The starting design is a 77-residue minibinder that lays two helices against its target, an mRNA interferase.

Target sequence: MSKLLANTYKICPQSFPRQGEIYKVYFSKKGKEIGKIRPALVISNNAQNEYDNQIIVAPLTSEPEEMIKERPFTVLITKNKSNSLEKDSKILLNRVQTIDIKLRLRNYVGYASLEIIKQAQEALKIVFDWE

Starting binder sequence: SIEQGAYDLRHELAPAGAEFMQGILERTVEENPGLSERQVLRVQEALQRINNRFVRLLDRMLDSGELAAVVEEARRQ

The predicted pose of the binder on its target:
């Protein structure tokens, strides 16, 4: 009983979602799909992340058809101890979304390396045709 | 690199701190079986506030270079 109550009331490890962190996120319906929970990388700056109700994230996918594609606006992220991903994945910088933290942000998963963040930023430059 | 090490340290310490606070919560509930659900929530909220301050301290230490200094010192030994 008491241990179950303590597990119901968990301590969150982050005070706000920080750039480079990976969370489970509830994404709205798309076409034939029911809304899904997927890992996503926080890409918005930390001033927005701390003080706004909404953050910008890029979803991750491990779908085989997406994993074999070579695209300049996706970033391969290999599962490791730091990111705690279940599978090697691609970060889809062409699918960035603004999400409401309270409505859509779920469990903390882990964090991406500085190199992965740099690659994601370079992919965003391609997405936005920015030099 | 020292920068990656400092970044790793910041992101590893925050979950460790939350895990420590979670342990305190669990022990408190175990040692006080008469606590109501509302009382447990109040304890959780207090521990959450403490953890949030710890995380903000970690962010400041990362930005100030203090975590980088810790990593640099550890690697010299």

Early in binder helix 1, Glu3, Gln4, Tyr7, Asp8 and His11 cover the target surface around Tyr111 and Leu114. The rest of that helix joins helix 2 in flanking the target's loop from Tyr9 to Ser15, where binder Gln22, Gln44, Gln48 and Asn51 hydrogen-bond to the backbone. Binder Asp59 forms a salt bridge with target Arg18. All structures and outcomes here are computed, and none has been checked by experiment. Each mutant is built on and compared with the reference, meaning the best design so far, and mutations always refer to the binder.

Q48R, in helix 2, gives a poorer predicted binder. Gln48 packs against target Ile11 and Cys12 and hydrogen-bonds to the Cys12 backbone. With arginine the model finds no reliable placement for the binder, so there are no new contacts to inspect. A longer, charged side chain may fit badly where a neutral amide meets the loop.

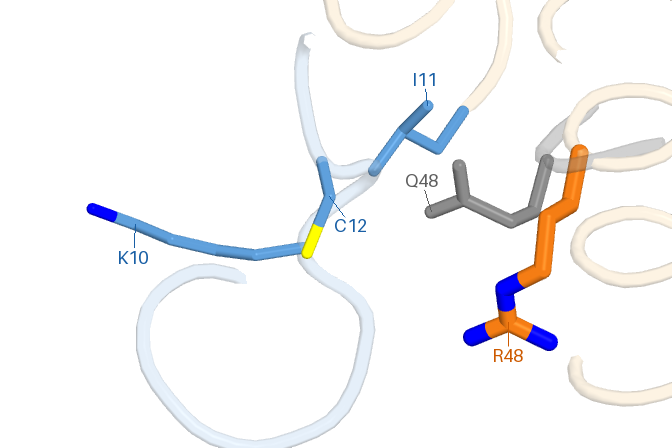
Q48R beside target Lys10, Ile11 and Cys12, with the old side chain in gray, the new one in orange and target residues in blue. Each close-up shows one of several predicted models, with close polar atoms joined by dashes; a bond that most other predictions lack is treated as absent in the text.

With E3N, Q44M and D59W together, the design is far less likely to bind, by the model. In the reference, Glu3 rests on target Leu114, Gln44 contacts Tyr9, Ile11 and the Lys10 backbone, and Asp59 pairs with Arg18. Methionine lacks the amide and tryptophan cannot form a salt bridge, but the mutant's position on the target is uncertain and no single mutation can be blamed.

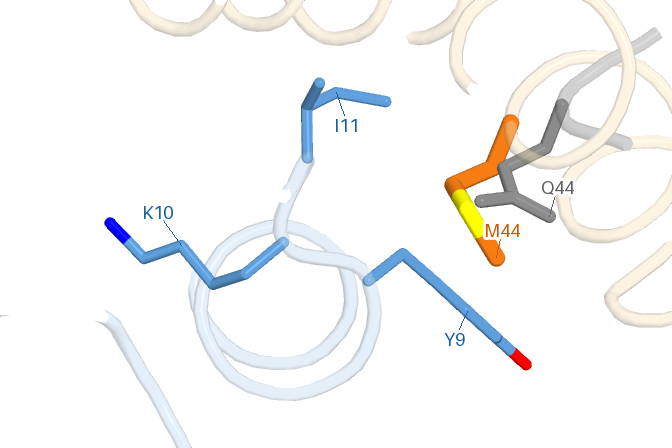
Q44M with target Tyr9, Lys10 and Ile11.

P15E, in helix 1, makes the modelled interaction stronger. Proline only grazes target Pro13 and Gln14, whereas glutamate reaches Tyr108, packing against it and forming a hydrogen bond. Target Glu21 also gains a salt bridge from binder Arg10 and a hydrogen bond from His11, although binder Glu12 loses its bond to Tyr111. The added polar contacts, and perhaps a more regular helix without proline, could explain the gain. This mutant becomes the reference.

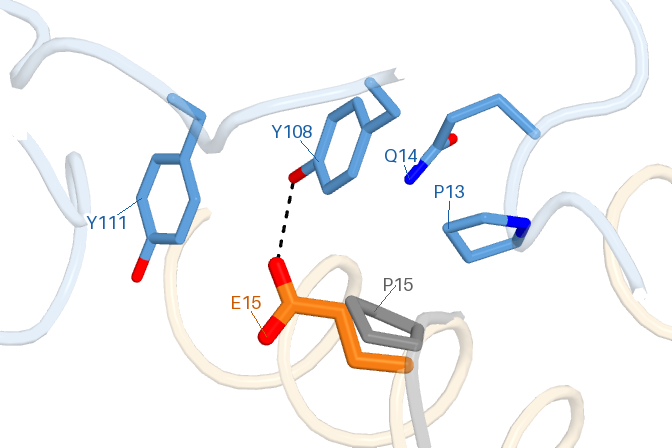
P15E with target Pro13, Gln14, Tyr108 and Tyr111.

Q44Y is predicted to be helpful and is carried forward. The helix 2 tyrosine keeps glutamine's contacts with target Tyr9 and Ile11 and its hydrogen bond to the Lys10 backbone, and it also packs against Lys10. Binder Gln22 picks up a bond to the Tyr9 backbone. A broad aromatic ring probably covers this largely nonpolar stretch of loop better than an amide does.

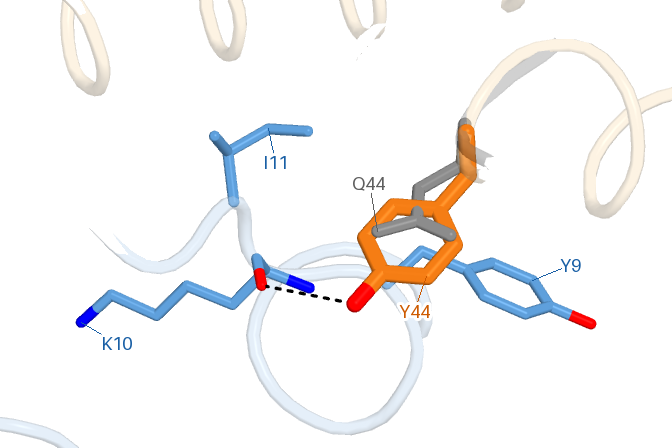
Q44Y against target Tyr9, Lys10 and Ile11.

L41I leaves the modelled interaction about the same, so the reference keeps leucine. Both side chains lie against target Tyr9, though neighboring binder Val40 loses its contact with that ring in the mutant. This helix 2 position seems indifferent to where the side chain branches.

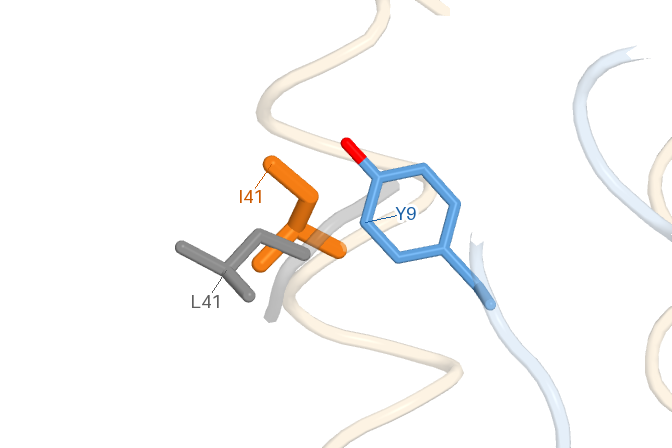
L41I next to target Tyr9.

H11L yields a much poorer predicted binder. From helix 1, His11 hydrogen-bonds to target Glu21 and packs against Tyr111, and without it the model cannot settle on a bound arrangement. Leucine could supply nonpolar contact but has nothing to offer a carboxylate, which suggests that the polar ring of histidine matters here.

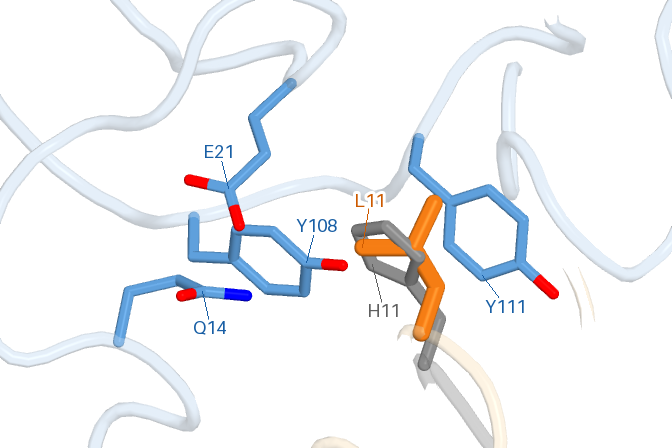
H11L among target Gln14, Glu21, Tyr108 and Tyr111.

E37D is predicted to be harmless, with no gain to justify keeping it. In the reference, Glu37 near the start of helix 2 hydrogen-bonds to target Tyr9. Aspartate, one carbon shorter, hardly reaches the ring, so that bond apparently contributes little.

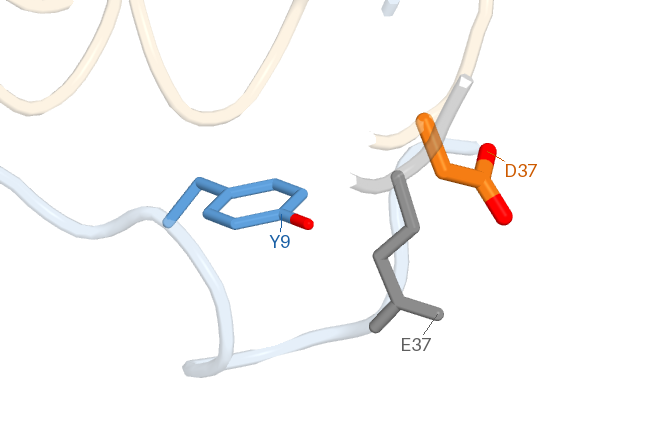
E37D near target Tyr9.

The modelled interaction gets much weaker with N51K, in helix 2. Like asparagine, lysine contacts target Ile11 and the Cys12 backbone, and it adds packing on Cys12 and a bond to the Gln14 backbone. However, binder Gln22 and Gln48 both lose their packing on Ile11, and Gln48 loses its bond to Cys12. The long, charged side chain seems to make its contacts at the expense of its neighbors.

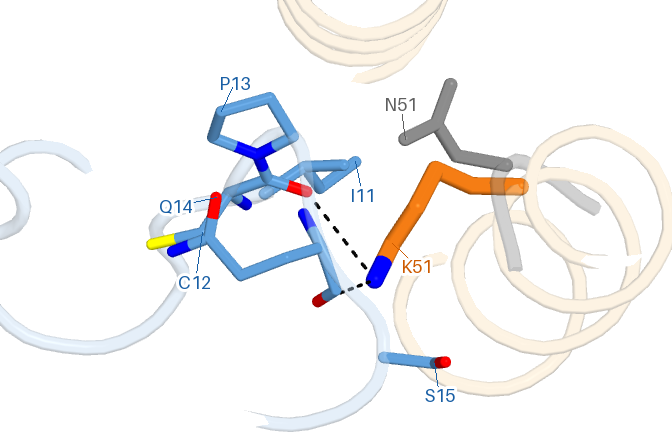
N51K alongside target Ile11, Cys12, Pro13, Gln14 and Ser15.

A18I is predicted to be very harmful. Ala18 in helix 1 sits against target Ile11 and Pro13, and isoleucine touches Cys12 as well. Some contacts appear elsewhere, but binder His11 loses its bond to Glu21, Glu15 comes off Pro13 and Gln48 stops packing on Cys12. The likely reading is that the space suits a methyl group and a bulky, branched residue shifts the surrounding interface.

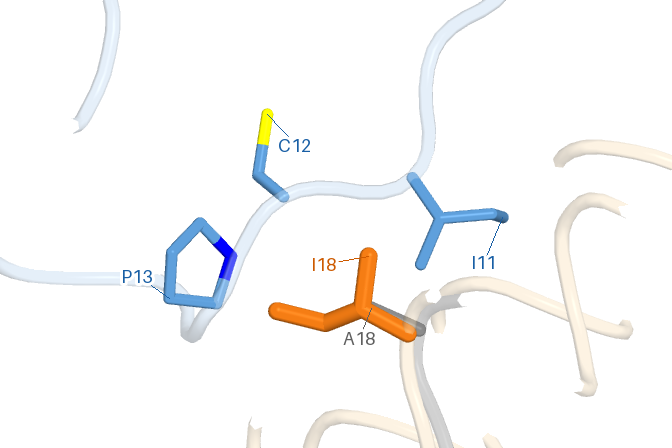
A18I facing target Ile11, Cys12 and Pro13.

N51Q gives a better predicted binder and becomes the reference. Glutamine keeps the packing on target Ile11, adds Pro13, and moves its backbone hydrogen bond from Cys12 to Pro13. The only loss elsewhere is binder Ala18's contact with Ile11. Unlike lysine, this neutral amide seems to reach further along the loop without disturbing binder Gln48.

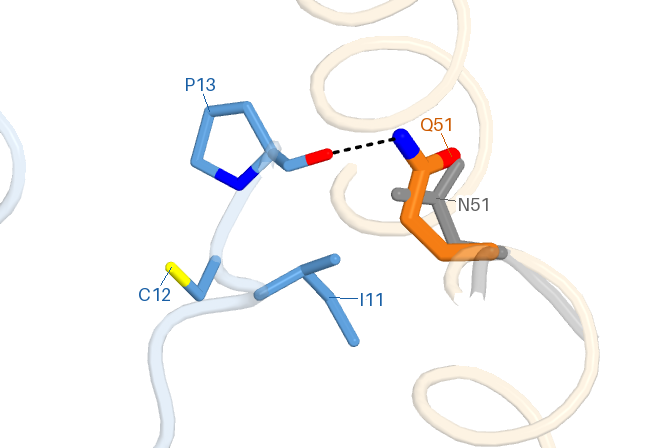
N51Q with target Ile11, Cys12 and Pro13.

V55I makes the design less likely to bind, by the model, and valine stays. Val55 in helix 2 only brushes target Pro13, Gln14 and Ser15, while isoleucine packs against all three. No contact is lost elsewhere, so the contacts do not explain the result.

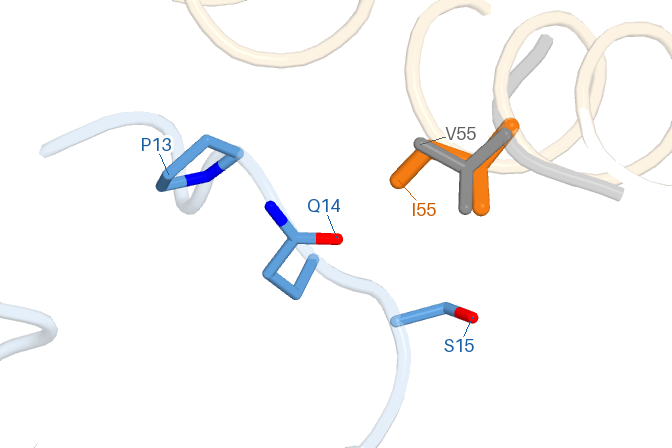
V55I beside target Pro13, Gln14 and Ser15.

Q4S makes no real difference to predicted binding and is not kept. Gln4, at the start of helix 1, packs on target Ser113 and Leu114 and bonds to the Leu114 backbone, whereas serine scarcely touches Leu114. Binder Asp8 also loses its bond to Tyr111. Binder Tyr7 may make up for this, gaining a bond to the Ala112 backbone and contact with Ser113.

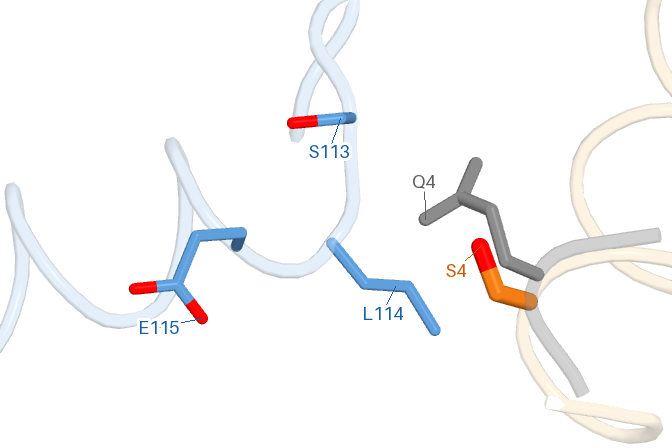
Q4S near target Ser113, Leu114 and Glu115.

E15P, which restores the original proline, makes the modelled interaction much weaker. The contacts with target Tyr108 disappear, leaving only a light touch on Pro13 and Gln14. Target Glu21 loses both the salt bridge from binder Arg10 and the hydrogen bond from His11. This mirrors P15E and supports the idea that position 15 influences how the nearby turns of helix 1 sit.

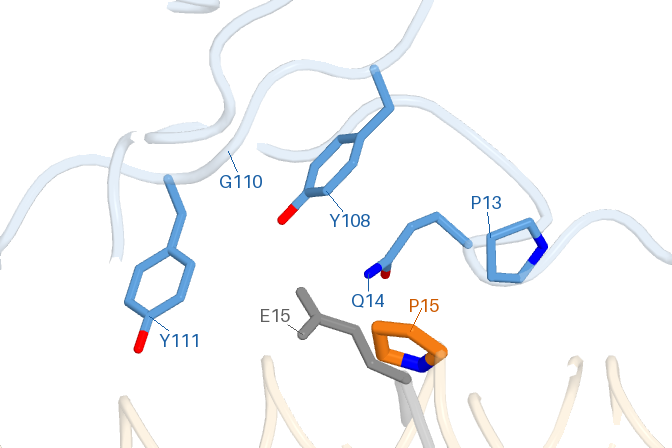
E15P with target Pro13, Gln14, Tyr108, Gly110 and Tyr111.

With E30T the design is about as likely to bind as before, by the model, and the reference stands. Glu30, late in helix 1, makes only marginal contact with target Ser2, and threonine makes no lasting contact at all. There appears to be little at stake at this edge of the interface.

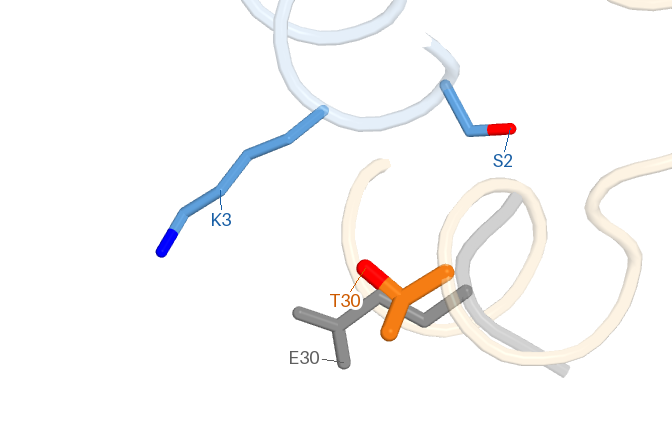
E30T near target Ser2 and Lys3.

E15L is predicted to be harmful. Leucine packs on target Pro13 and Tyr108 as glutamate does, but it cannot hydrogen-bond to Tyr108. Binder His11 again loses its bond to Glu21, and Glu37 loses its bond to Tyr9, while Tyr7 and Gln22 gain contacts. Filling the space at position 15 does not appear to be enough.

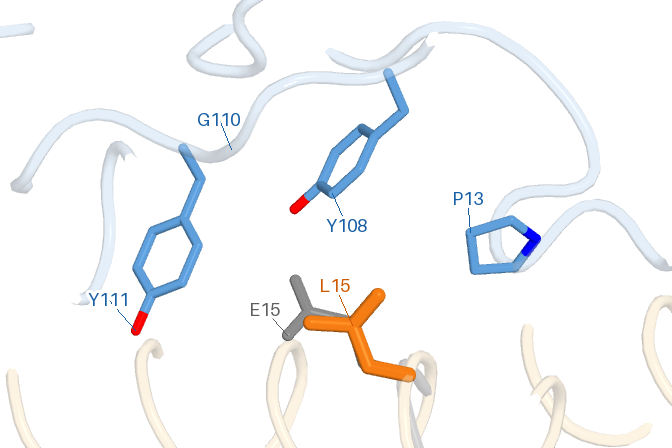
E15L against target Pro13, Tyr108, Gly110 and Tyr111.

R10Y, L41E and V55I together give a better predicted binder, and all three enter the reference. In helix 1, Arg10 bonds to target Gln14 and pairs with Glu21, but it lies close to the like charge of Arg18. Tyr10 gives up the salt bridge, packs on Gln14 and hydrogen-bonds to both Gln14 and Arg18. Glu41 lies against target Tyr9 as leucine did, Ile55 packs on Pro13, and binder Tyr7 gains a bond to the Ala112 backbone. Relief of charge repulsion is a plausible contribution, but the credit cannot be divided. V55I was unfavorable alone, so it may depend on its partners or simply be outweighed by them.

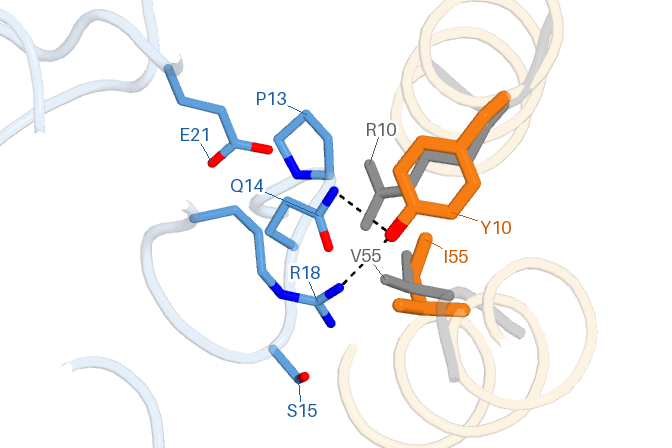
R10Y and V55I with target Pro13, Gln14, Ser15, Arg18 and Glu21.

The modelled interaction gets weaker with E15Q, so glutamate stays. Glutamine has nearly the same shape and keeps both the packing and the hydrogen bond with target Tyr108. Binder Tyr44 regains its bond to the Lys10 backbone, yet His11 loses its bond to Glu21, as it does with proline or leucine at position 15. The negative charge may help hold His11 in place, one helical turn away.

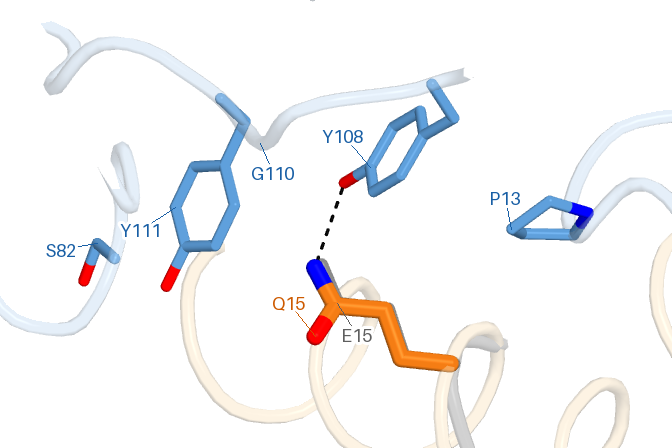
E15Q with target Pro13, Ser82, Tyr108, Gly110 and Tyr111.

Q4E leaves predicted binding essentially level and is not adopted. Glutamate only skims target Leu114, giving up Gln4's packing and backbone hydrogen bond. Binder Asp8 loses its bond to Tyr111, while Glu15 gains contact with that ring. As with serine, the contacts of Gln4 seem dispensable.

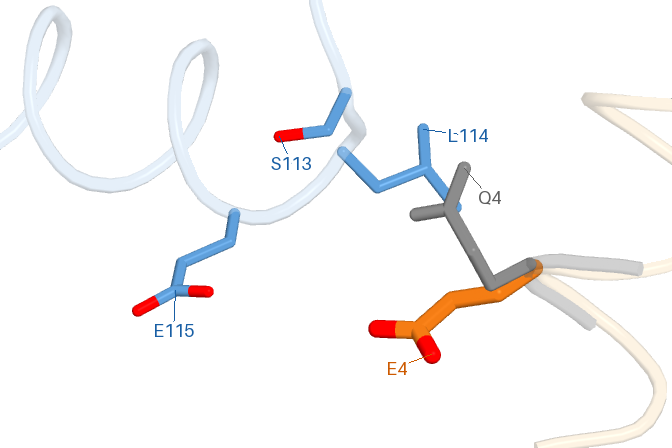
Q4E near target Ser113, Leu114 and Glu115.

The best design overall carries R10Y, P15E, L41E, Q44Y, N51Q and V55I. It is a far better predicted binder than the starting design, and its interface is modelled with confidence.

Final binder sequence: SIEQGAYDLYHELAEAGAEFMQGILERTVEENPGLSERQVERVYEALQRIQNRFIRLLDRMLDSGELAAVVEEARRQ

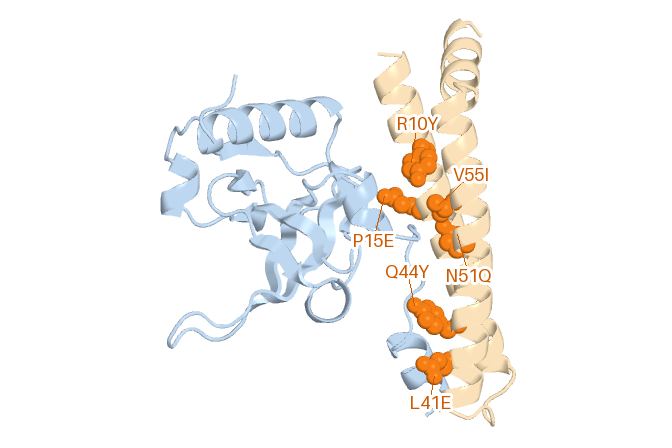
The final complex, with the target in pale blue, the binder in pale orange and side chains that differ from the start as orange spheres.

Along the target's loop from Tyr9 to Pro13, the predictions favor close packing combined with neutral hydrogen bonds to the backbone. That means an aromatic tyrosine at binder position 44, glutamines at 48 and 51, and a small alanine at 18. Long, positive side chains at 48 or 51 and extra bulk at 18 are best avoided, and added contacts are no guarantee of a better prediction.

At target Glu21, Tyr108 and Tyr111, the predictions favor histidine at binder position 11 and glutamate at 15. Leucine at 11 and proline, leucine or glutamine at 15 all fare worse. Tyr10 beside target Arg18, Glu41 and Ile55 are supported only as a set. Binder Tyr7, Gln22 and Asp59 hold contacts in both the starting and final designs, but none is tested alone. Positions 4, 30, 37 and 41 tolerate the single mutations tried and look like the safest places to vary.